# A nanobody against a plant DRBM domain

The target is a plant protein containing a DRBM domain, a fold generally associated with binding double-stranded RNA.

Target sequence: MSESCGTAKTSSTQPQTEKGMKKGTARSNLYEICGANHWKTPIFECCKVEGPSHKRMFTFKVIIEIEASRNTIECYGAPRPKKKEAADDAAEGALFYLKHIGCAVKNQ

Starting nanobody: QVQLVESGGGSVQAGGSLRLSCAASGKTFSISIYGWFRQAPGKEREGVAALKTSSGSTYYADSVKGRFTVSLDNAKNTVYLQMNSLKPEDTALYYCAAVTVYIDSSGTEVFLPYWGQGTQVTVSA

Predicted structure:
């Protein structure tokens, strides 16, 4: 069974949700889309930690509130050995969904 | 969970055709969207085509409309991308993607996307 991400103190408060990312990452693209649509800033949370301490894998989810549908969306990424990679994986999935429901998201 | 395996990539001259396949296994009945993405060296991954399993509705990037067709064989849980009139700019690693969606007890839509490992398509001038 997986462990919670509670041991990762730097990501739980979302101090890095708006900045600190490379240009062109999936996360940066998601922030731009949410900003362009006037949605709340997406929230990234580490939701699972698994494996032995020297081979830990992290799973992130991203939480998006879509104003047009009044829905909250949670998109989970795959386990990754680095938190930044795990967060980007979750963002990639969210971008995929948003692009394919384009009629529900008018400003993409 | 869902596993995706792409095949059908290869090399072809401009104007040629290729058909990509993506075989899905696991909890395939829960898949609500199949998609094809591609990534060329030095570029971001971009969506190419998608198919909603509930309606059969399809979506295409403008750069491929009229040339690419996505389809699904439900009996085989296999999604295809037929690529015609290929151009050098179509050269990329092509990924199959699937999204399972459910609504939890709080009313939140939870998205679980799955990706294949990709298949290379190379189009020479």
């Amino acid at each position: 069974m997986s462990e919670s991400c509670g041991t990762a103190k730097t990501s739980s408060t979302q101090p890095q949700t708006e900045k600190g990312m490379k240009k062109g990452t999936a996360r940066s693209n998601l922030y731009e889309i949410c900003g362009a649509n006037h949605w709340k800033t997406p929230i990234f949370e580490c939701c699972k930690v698994e494996g032995p301490s020297h081979k830990r894998m992290f799973t992130f989810k991203v939480i998006i509130e879509i104003e047009a549908s009044r829905n909250t969306i949670e998109c989970y990424g795959a386990p990754r050995p680095k938190k930044k990679e795990a967060a980007d994986d979750a963002a990639e999935g969210a971008l995929f969904y948003l692009k394919h429901i384009g009629c529900a998201v008018k400003n993409q | 969970q869902v596993q995706l395996v792409e095949s059908g990539g290869g090399s072809v001259q401009a104007g040629g055709s290729l058909r990509l396949s993506c075989a899905a296994s696991g909890k395939t009945f829960s898949i609500s969207i199949y998609g094809w993405f591609r990534q060329a060296p030095g570029k971001e991954r971009e969506g190419v085509a998608a198919l909603k399993t509930s309606s059969g509705s399809t979506y295409y990037a403008d750069s491929v409309k009229g040339r690419f067709t996505v389809s699904l064989d439900n009996a085989k849980n296999t999604v295809y991308l037929q690529m015609n009139s290929l151009k050098p700019e179509d050269t990329a690693l092509y990924y199959c993607a699937a999204v399972t969606v459910y609504i939890d007890s709080s009313g939140t839509e939870v998205f679980l996307p799955y990706w294949g490992q990709g298949t290379q398509v190379t189009v020479s001038a």

The site comprises a target strand from Thr72 to Tyr76, the loop after it, and a helix face from Asp89 to Ile101. Numbering is sequential along each chain, with no antibody scheme applied. Every structure and outcome here is a prediction, with no affinity measurement behind it. Each mutant is made from the running best and compared with it.

## CDR3 and CDR1

We begin with serine in place of Ala97 in CDR3, which has no contacts to assign because the starting nanobody has no reliable docked position. After the swap, the binder is predicted to hold the target more loosely, and Ala97 stays. The mutant has no reliable position either, so the comparison is uncertain and contacts cannot explain it.

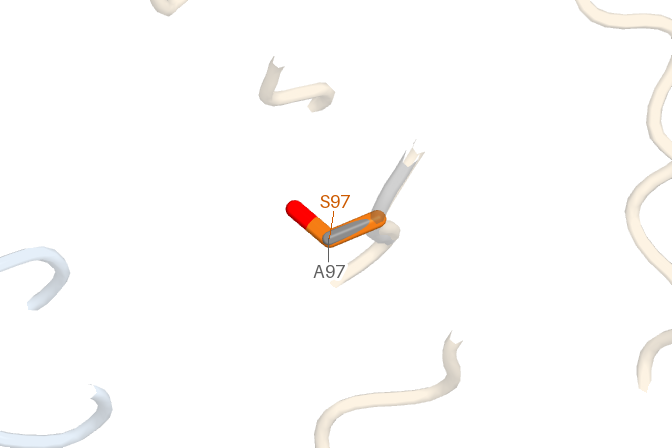
Serine in place of Ala97, with the old binder laid onto the new pose, the old side chain gray and the new orange; target residues, blue in these close-ups, are too distant to draw. Each close-up shows one of several predicted models, with close polar atoms joined by dashes; some don't hold up in repeat predictions, and the text doesn't count them.

Next is leucine in place of Glu109, another CDR3 residue without defined partners. If this swap were made, binding would probably be greatly improved, and the mutant becomes the running best. A defined complex appears: Leu109 makes backbone hydrogen bonds with target Thr72 and Glu74 and rests against target Ile73. Leucine is likely easier than a carboxylate to bury there, letting CDR3 pair with the strand.

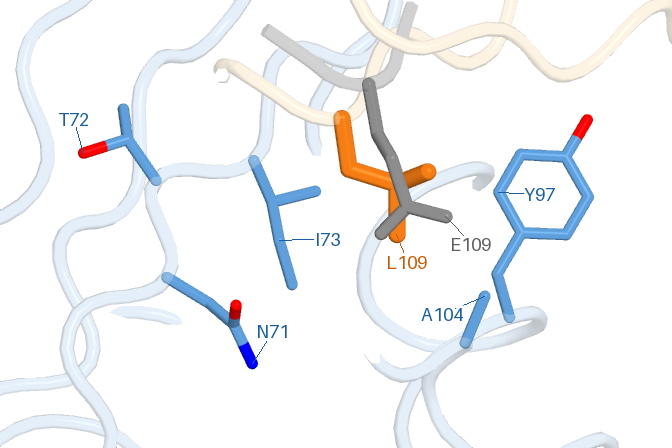
Leucine in place of Glu109, near target Thr72, Ile73 and Tyr97.

In CDR1 we try leucine in place of Ile33, which touches target Ile101. Relative to the running best, this seems to strongly disfavor complex formation, so Ile33 stays. The model no longer settles on a binding mode. Only the side chain's branching has changed, which suggests that the fit in this background is sensitive to shape.

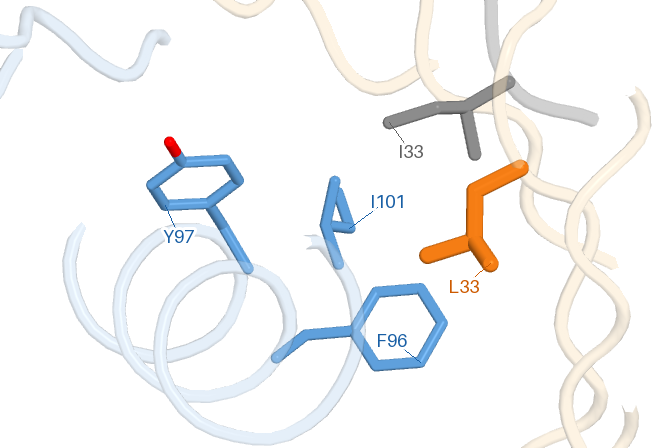
Leucine in place of Ile33, near target Phe96, Tyr97 and Ile101.

Back in CDR3, we put leucine in place of Phe111, which lies against target Ile73, Cys75 and Tyr97 and pairs its backbone with target Glu74 and Tyr76. Against the running best, this likely wins on binding, and it is carried forward. Leu111 keeps all those partners. Elsewhere, binder Arg45 and Leu109 gain target Asp89 and Tyr97, respectively, while binder Phe37 and Val99 lose target Phe96 and Tyr97. The smaller hydrophobe may seat more comfortably between strand and helix.

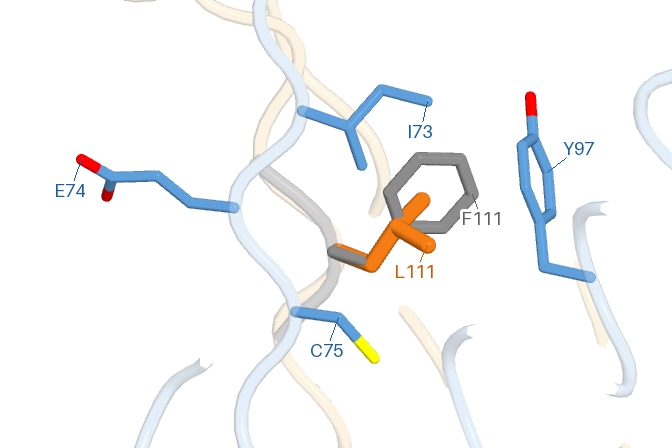
Leucine in place of Phe111, among target Ile73, Cys75 and Tyr97.

Nearby comes asparagine in place of Thr108, which lies along target Thr72, Ile73 and Glu74. The resulting interface is plausibly less stable, and Thr108 is retained. Asn108 adds a hydrogen bond to target Glu74 but loses target Ile73, and binder Arg45 leaves target Asp89. The new bond may not repay the loss of threonine's packing and its preference for an extended backbone.

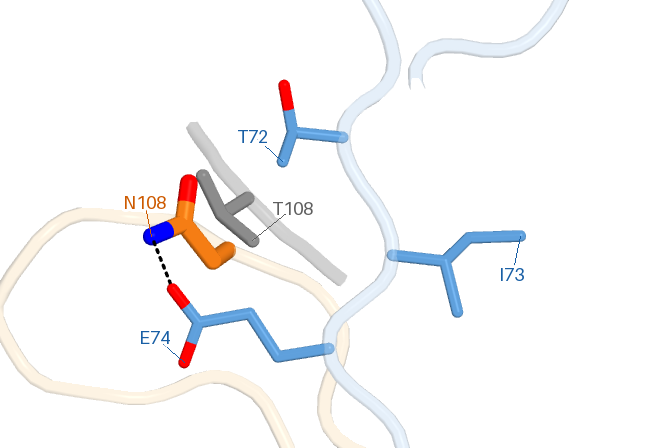
Asparagine in place of Thr108, beside target Thr72, Ile73 and Glu74.

## The helix face and the strand edge

In CDR2 we try isoleucine in place of Ala50, which touches target Phe96. After this swap, the binder is expected to hold on far more loosely than the running best, so Ala50 stays. Ile50 reaches target His100 as well as Phe96, but the nanobody shifts. Binder Phe37 gains target Phe96, while binder Gln39 and Arg45 lose target Arg80 and Asp89. The added bulk may force a poorer fit, although the contacts alone do not establish that.

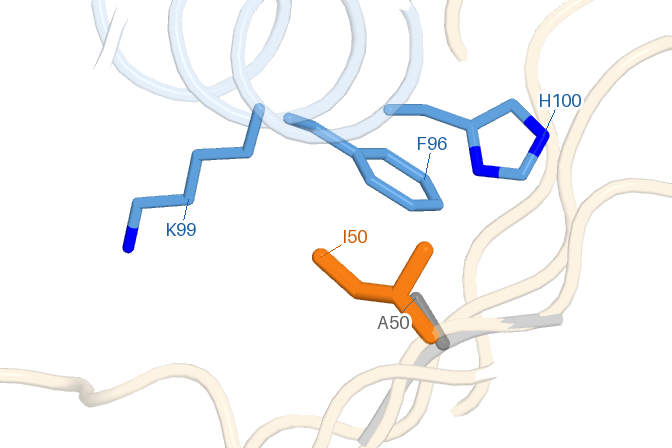
Isoleucine in place of Ala50, near target Phe96, Lys99 and His100, with the old binder laid onto the new pose.

Now consider proline in place of Leu111, whose side chain meets target Ile73, Cys75 and Tyr97 while its backbone pairs with the strand. Binding would probably be severely compromised, and the swap is dropped. No convincing complex remains. Proline lacks an amide hydrogen and restricts the backbone, so it likely breaks the pairing with target Glu74 and Tyr76.

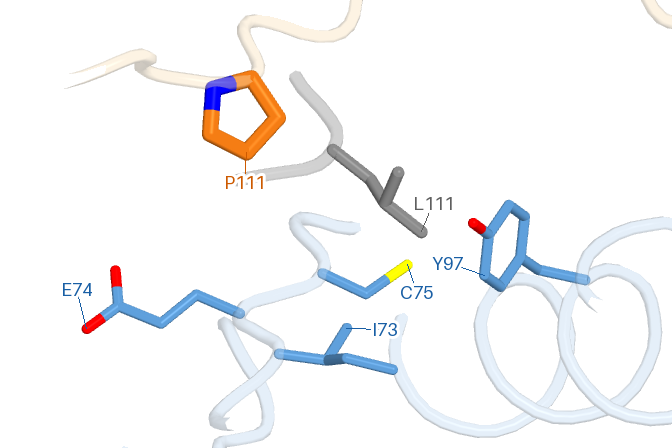
Proline in place of Leu111, with the mutant laid onto the earlier pose beside target Ile73, Glu74, Cys75 and Tyr97.

We return to leucine in place of Ile33, which now touches target Tyr97 and Ile101. Relative to the running best, the swap seems to favor complex formation, and it is kept. The nanobody shifts, bringing Leu33 against target Phe96 and Ile101. Binder Phe37 gains target Phe96, binder Ala50 gains target His100, and binder Arg45 trades its contact with target Asp89 for a salt bridge to target Glu92. Binder Gln39 loses its hydrogen bond to target Arg80, but binder Glu44 escapes the like charge of target Asp88. The only difference from the earlier attempt is leucine at binder position 111, so the two positions appear coupled.

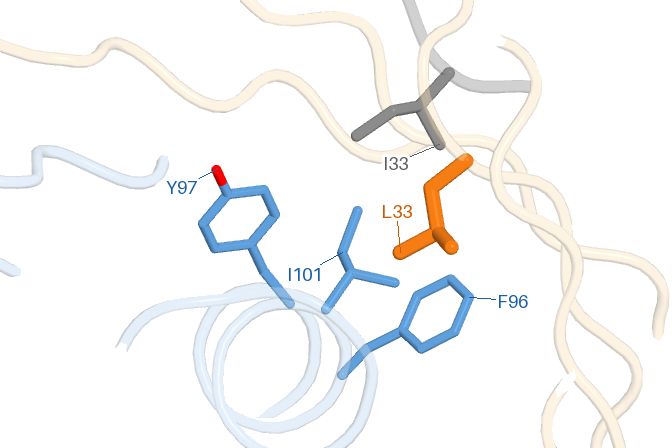
Leucine in place of Ile33, beside target Phe96, Tyr97 and Ile101.

The next mutant has glutamate in place of Leu112 and isoleucine in place of Pro113, both in CDR3. The old leucine touches target Tyr76, and the proline touches target Cys75 and Gly93. Against the running best, the pair likely wins on binding, and both are carried forward. Glu112 still meets target Tyr76, while Ile113 makes a backbone hydrogen bond to it and covers target Gly77 and Gly93. Binder Trp115 gains a hydrogen bond to target Asp89, and binder Thr108 loses target Ile73. Removing proline plausibly extends the strand pairing, but neither swap is tested alone.

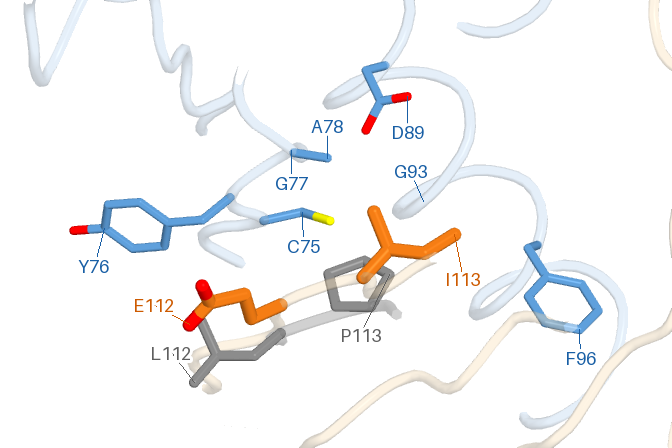
Glutamate in place of Leu112 and isoleucine in place of Pro113, near target Tyr76, Gly77 and Gly93.

## Around Ile101 and Tyr97 of the target

In CDR2 we put asparagine in place of Lys52, which leans on target Ile101. The interface is plausibly as stable as before, and the running best is unchanged. Asn52 keeps that contact, suggesting that neither lysine's charge nor its length matters much here.

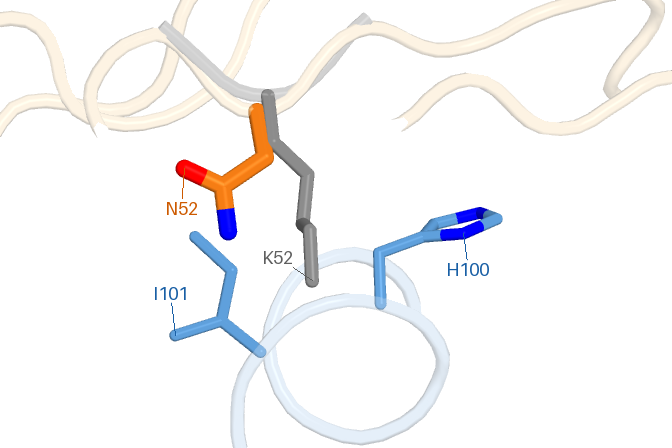
Asparagine in place of Lys52, near target His100 and Ile101.

Then comes arginine in place of Leu33, which sits against target Phe96, His100 and Ile101. After this swap, the binder is predicted to hold on far more loosely, so Leu33 stays. The nanobody docks differently, and Arg33 finds no consistent partner. A long, charged side chain is probably costly to bury on this largely nonpolar patch.

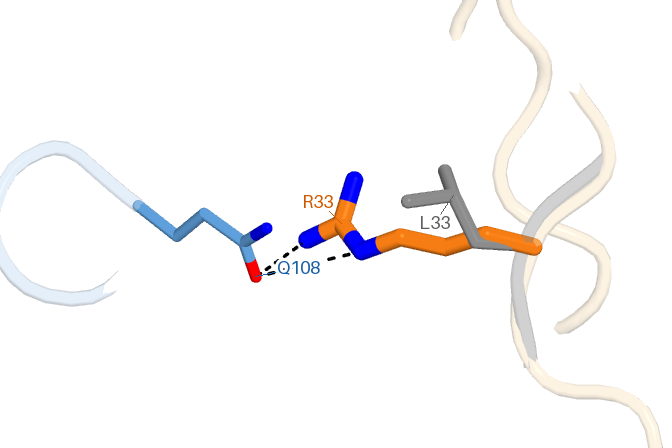
Arginine in place of Leu33, with the old binder laid onto the new pose and target Gln108 drawn.

We next try phenylalanine in place of Leu111, still lodged against target Ile73, Cys75 and Tyr97. If this reversal were made, binding would probably be badly compromised, and it is not kept. Phe111 has the same partners and backbone bonds, though binder Leu109 loses target Ile73. That hardly explains so large an effect, but crowding by the ring would fit the earlier poor prediction for Leu33 alongside Phe111.

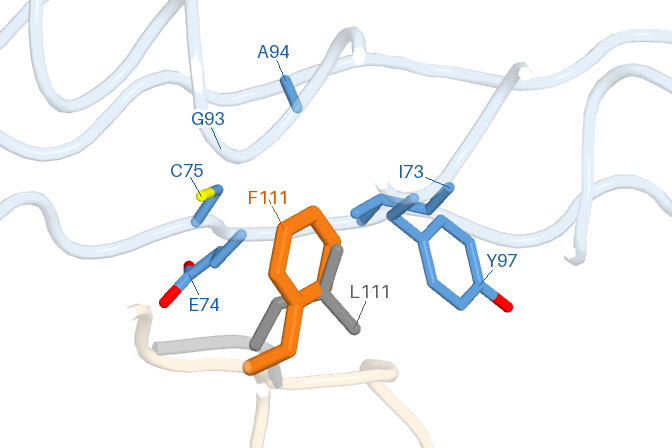
Phenylalanine in place of Leu111, among target Ile73, Cys75, Gly93 and Tyr97.

In CDR1 we try isoleucine in place of Ser32, which only grazes target Tyr97 and Ile101. This seems to leave complex formation unaffected, and Ser32 remains. Ile32 packs against both residues, while binder Ile113 loses target Gly77. Extra hydrophobic contact at this rim apparently brings no net benefit.

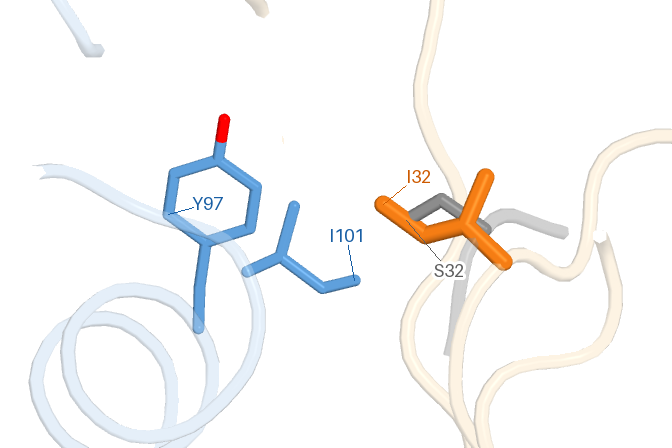
Isoleucine in place of Ser32, beside target Tyr97 and Ile101.

## Across helix and strand

Another mutant combines histidine in place of Leu33 with threonine in place of Leu109. Leu33 touches target Phe96, His100 and Ile101, while Leu109 pairs with the strand and touches target Ile73 and Tyr97. Against the running best, the combination likely loses heavily on binding, and both leucines stay. His33 loses target His100, and Thr109 keeps its backbone bonds but neither packing partner. Binder Lys52 and Tyr59 also lose packing against target Ile101 and Lys99. Reduced hydrophobic burial is a reasonable explanation, though the blame cannot be divided between the swaps.

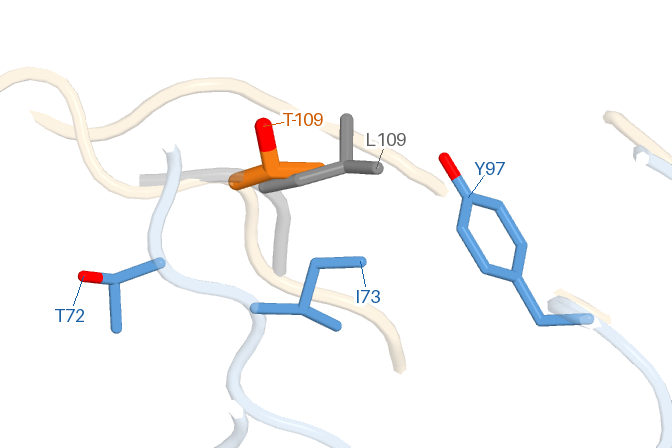
Threonine in place of Leu109, one of the two swaps, near target Thr72, Ile73 and Tyr97.

Next is isoleucine in place of Gly35, a CDR1 residue that just brushes target Phe96. The interface is plausibly much less stable, so the glycine is retained. Ile35 makes no lasting target contact, binder Leu33 and Ala50 lose target His100, and binder Tyr59 loses its hydrogen bond to target Lys99. Glycine probably leaves room that the helix or neighboring binder side chains need.

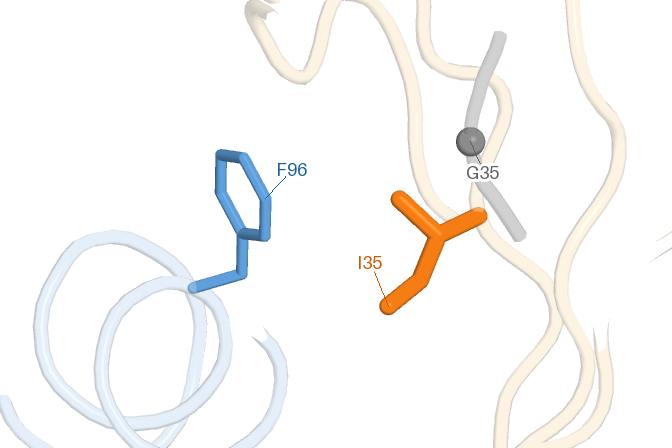
Isoleucine in place of Gly35, near target Phe96.

In CDR3 we combine arginine in place of Glu112 with valine in place of Ile113. Glu112 touches target Tyr76, and Ile113 bonds to that residue's backbone and covers target Gly77 and Gly93. The mutant is predicted to hold on about as tightly as the running best, which stays as it is. All these contacts persist. Unless the two effects cancel, charge at 112 matters little and either branched hydrophobe serves at 113.

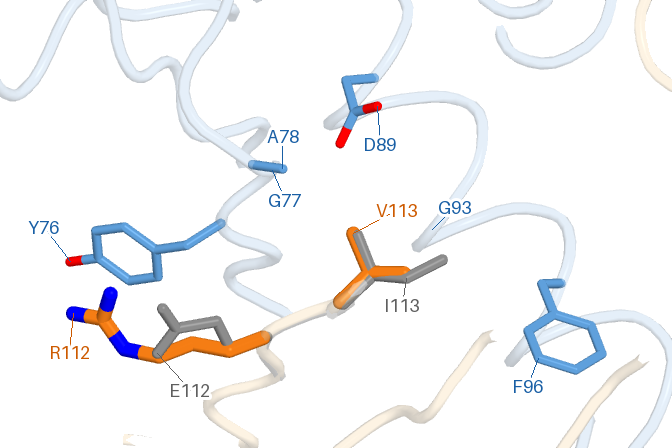
Arginine in place of Glu112 and valine in place of Ile113, near target Tyr76, Gly77 and Gly93.

We also try glutamate in place of Leu111, the side chain against target Ile73, Cys75 and Tyr97. Binding would probably be gravely compromised, and Leu111 stays. The model finds no dependable docking. Glutamate could still make backbone bonds, so the likely problem is burying its charge in a hydrophobic pocket.

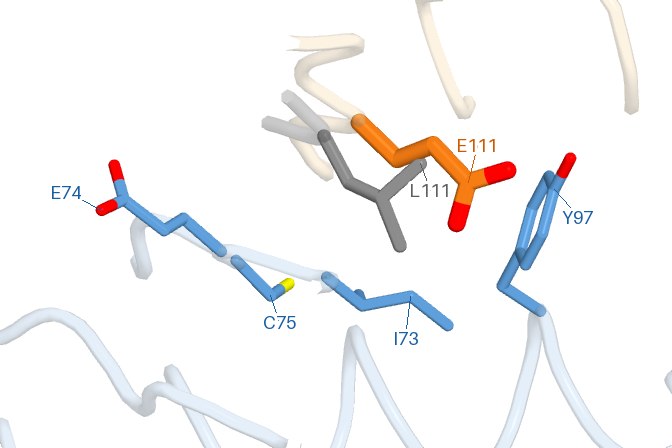
Glutamate in place of Leu111, with the mutant laid onto the earlier pose beside target Ile73, Cys75 and Tyr97.

## What the target wants

The best design overall carries Leu33, Leu109, Leu111, Glu112 and Ile113. It has a confidently modelled interface and is predicted to bind far better than the starting nanobody.

Final sequence: QVQLVESGGGSVQAGGSLRLSCAASGKTFSISLYGWFRQAPGKEREGVAALKTSSGSTYYADSVKGRFTVSLDNAKNTVYLQMNSLKPEDTALYYCAAVTVYIDSSGTLVLEIYWGQGTQVTVSA

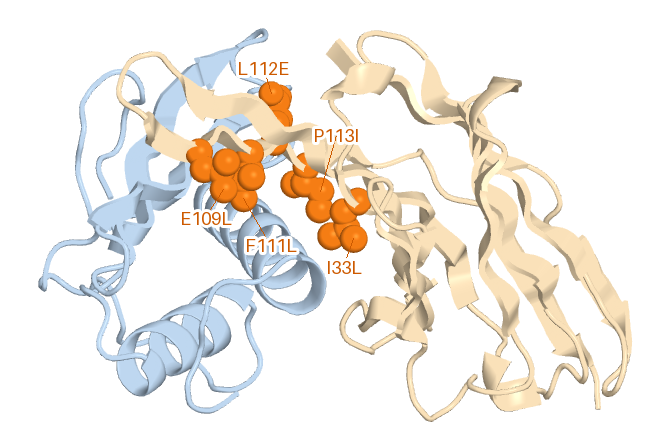
The final complex, with the target pale blue, the binder pale orange and side chains that differ from the start as orange spheres.

The predictions favor a CDR3 that pairs with the target strand through the backbones of binder residues 109, 111 and 113. Leucines at 109 and 111 cover target Ile73 and Tyr97, with the latter leucine also reaching target Cys75. Isoleucine or valine suits binder position 113, and threonine is preferred to asparagine at 108.

On the helix, they favor binder Leu33 against target Phe96, His100 and Ile101, provided position 111 is also leucine, and small residues at binder positions 35 and 50. Binder Arg45 and Trp115 add polar contacts to the target's acidic Asp89 and Glu92 patch, and binder Tyr59 bonds to target Lys99, though none of these three is varied. Binder positions 32, 52 and 112 appear tolerant.

The predictions argue against charge at binder positions 33, 109 and 111, proline or phenylalanine at 111, and added bulk at 35 or 50.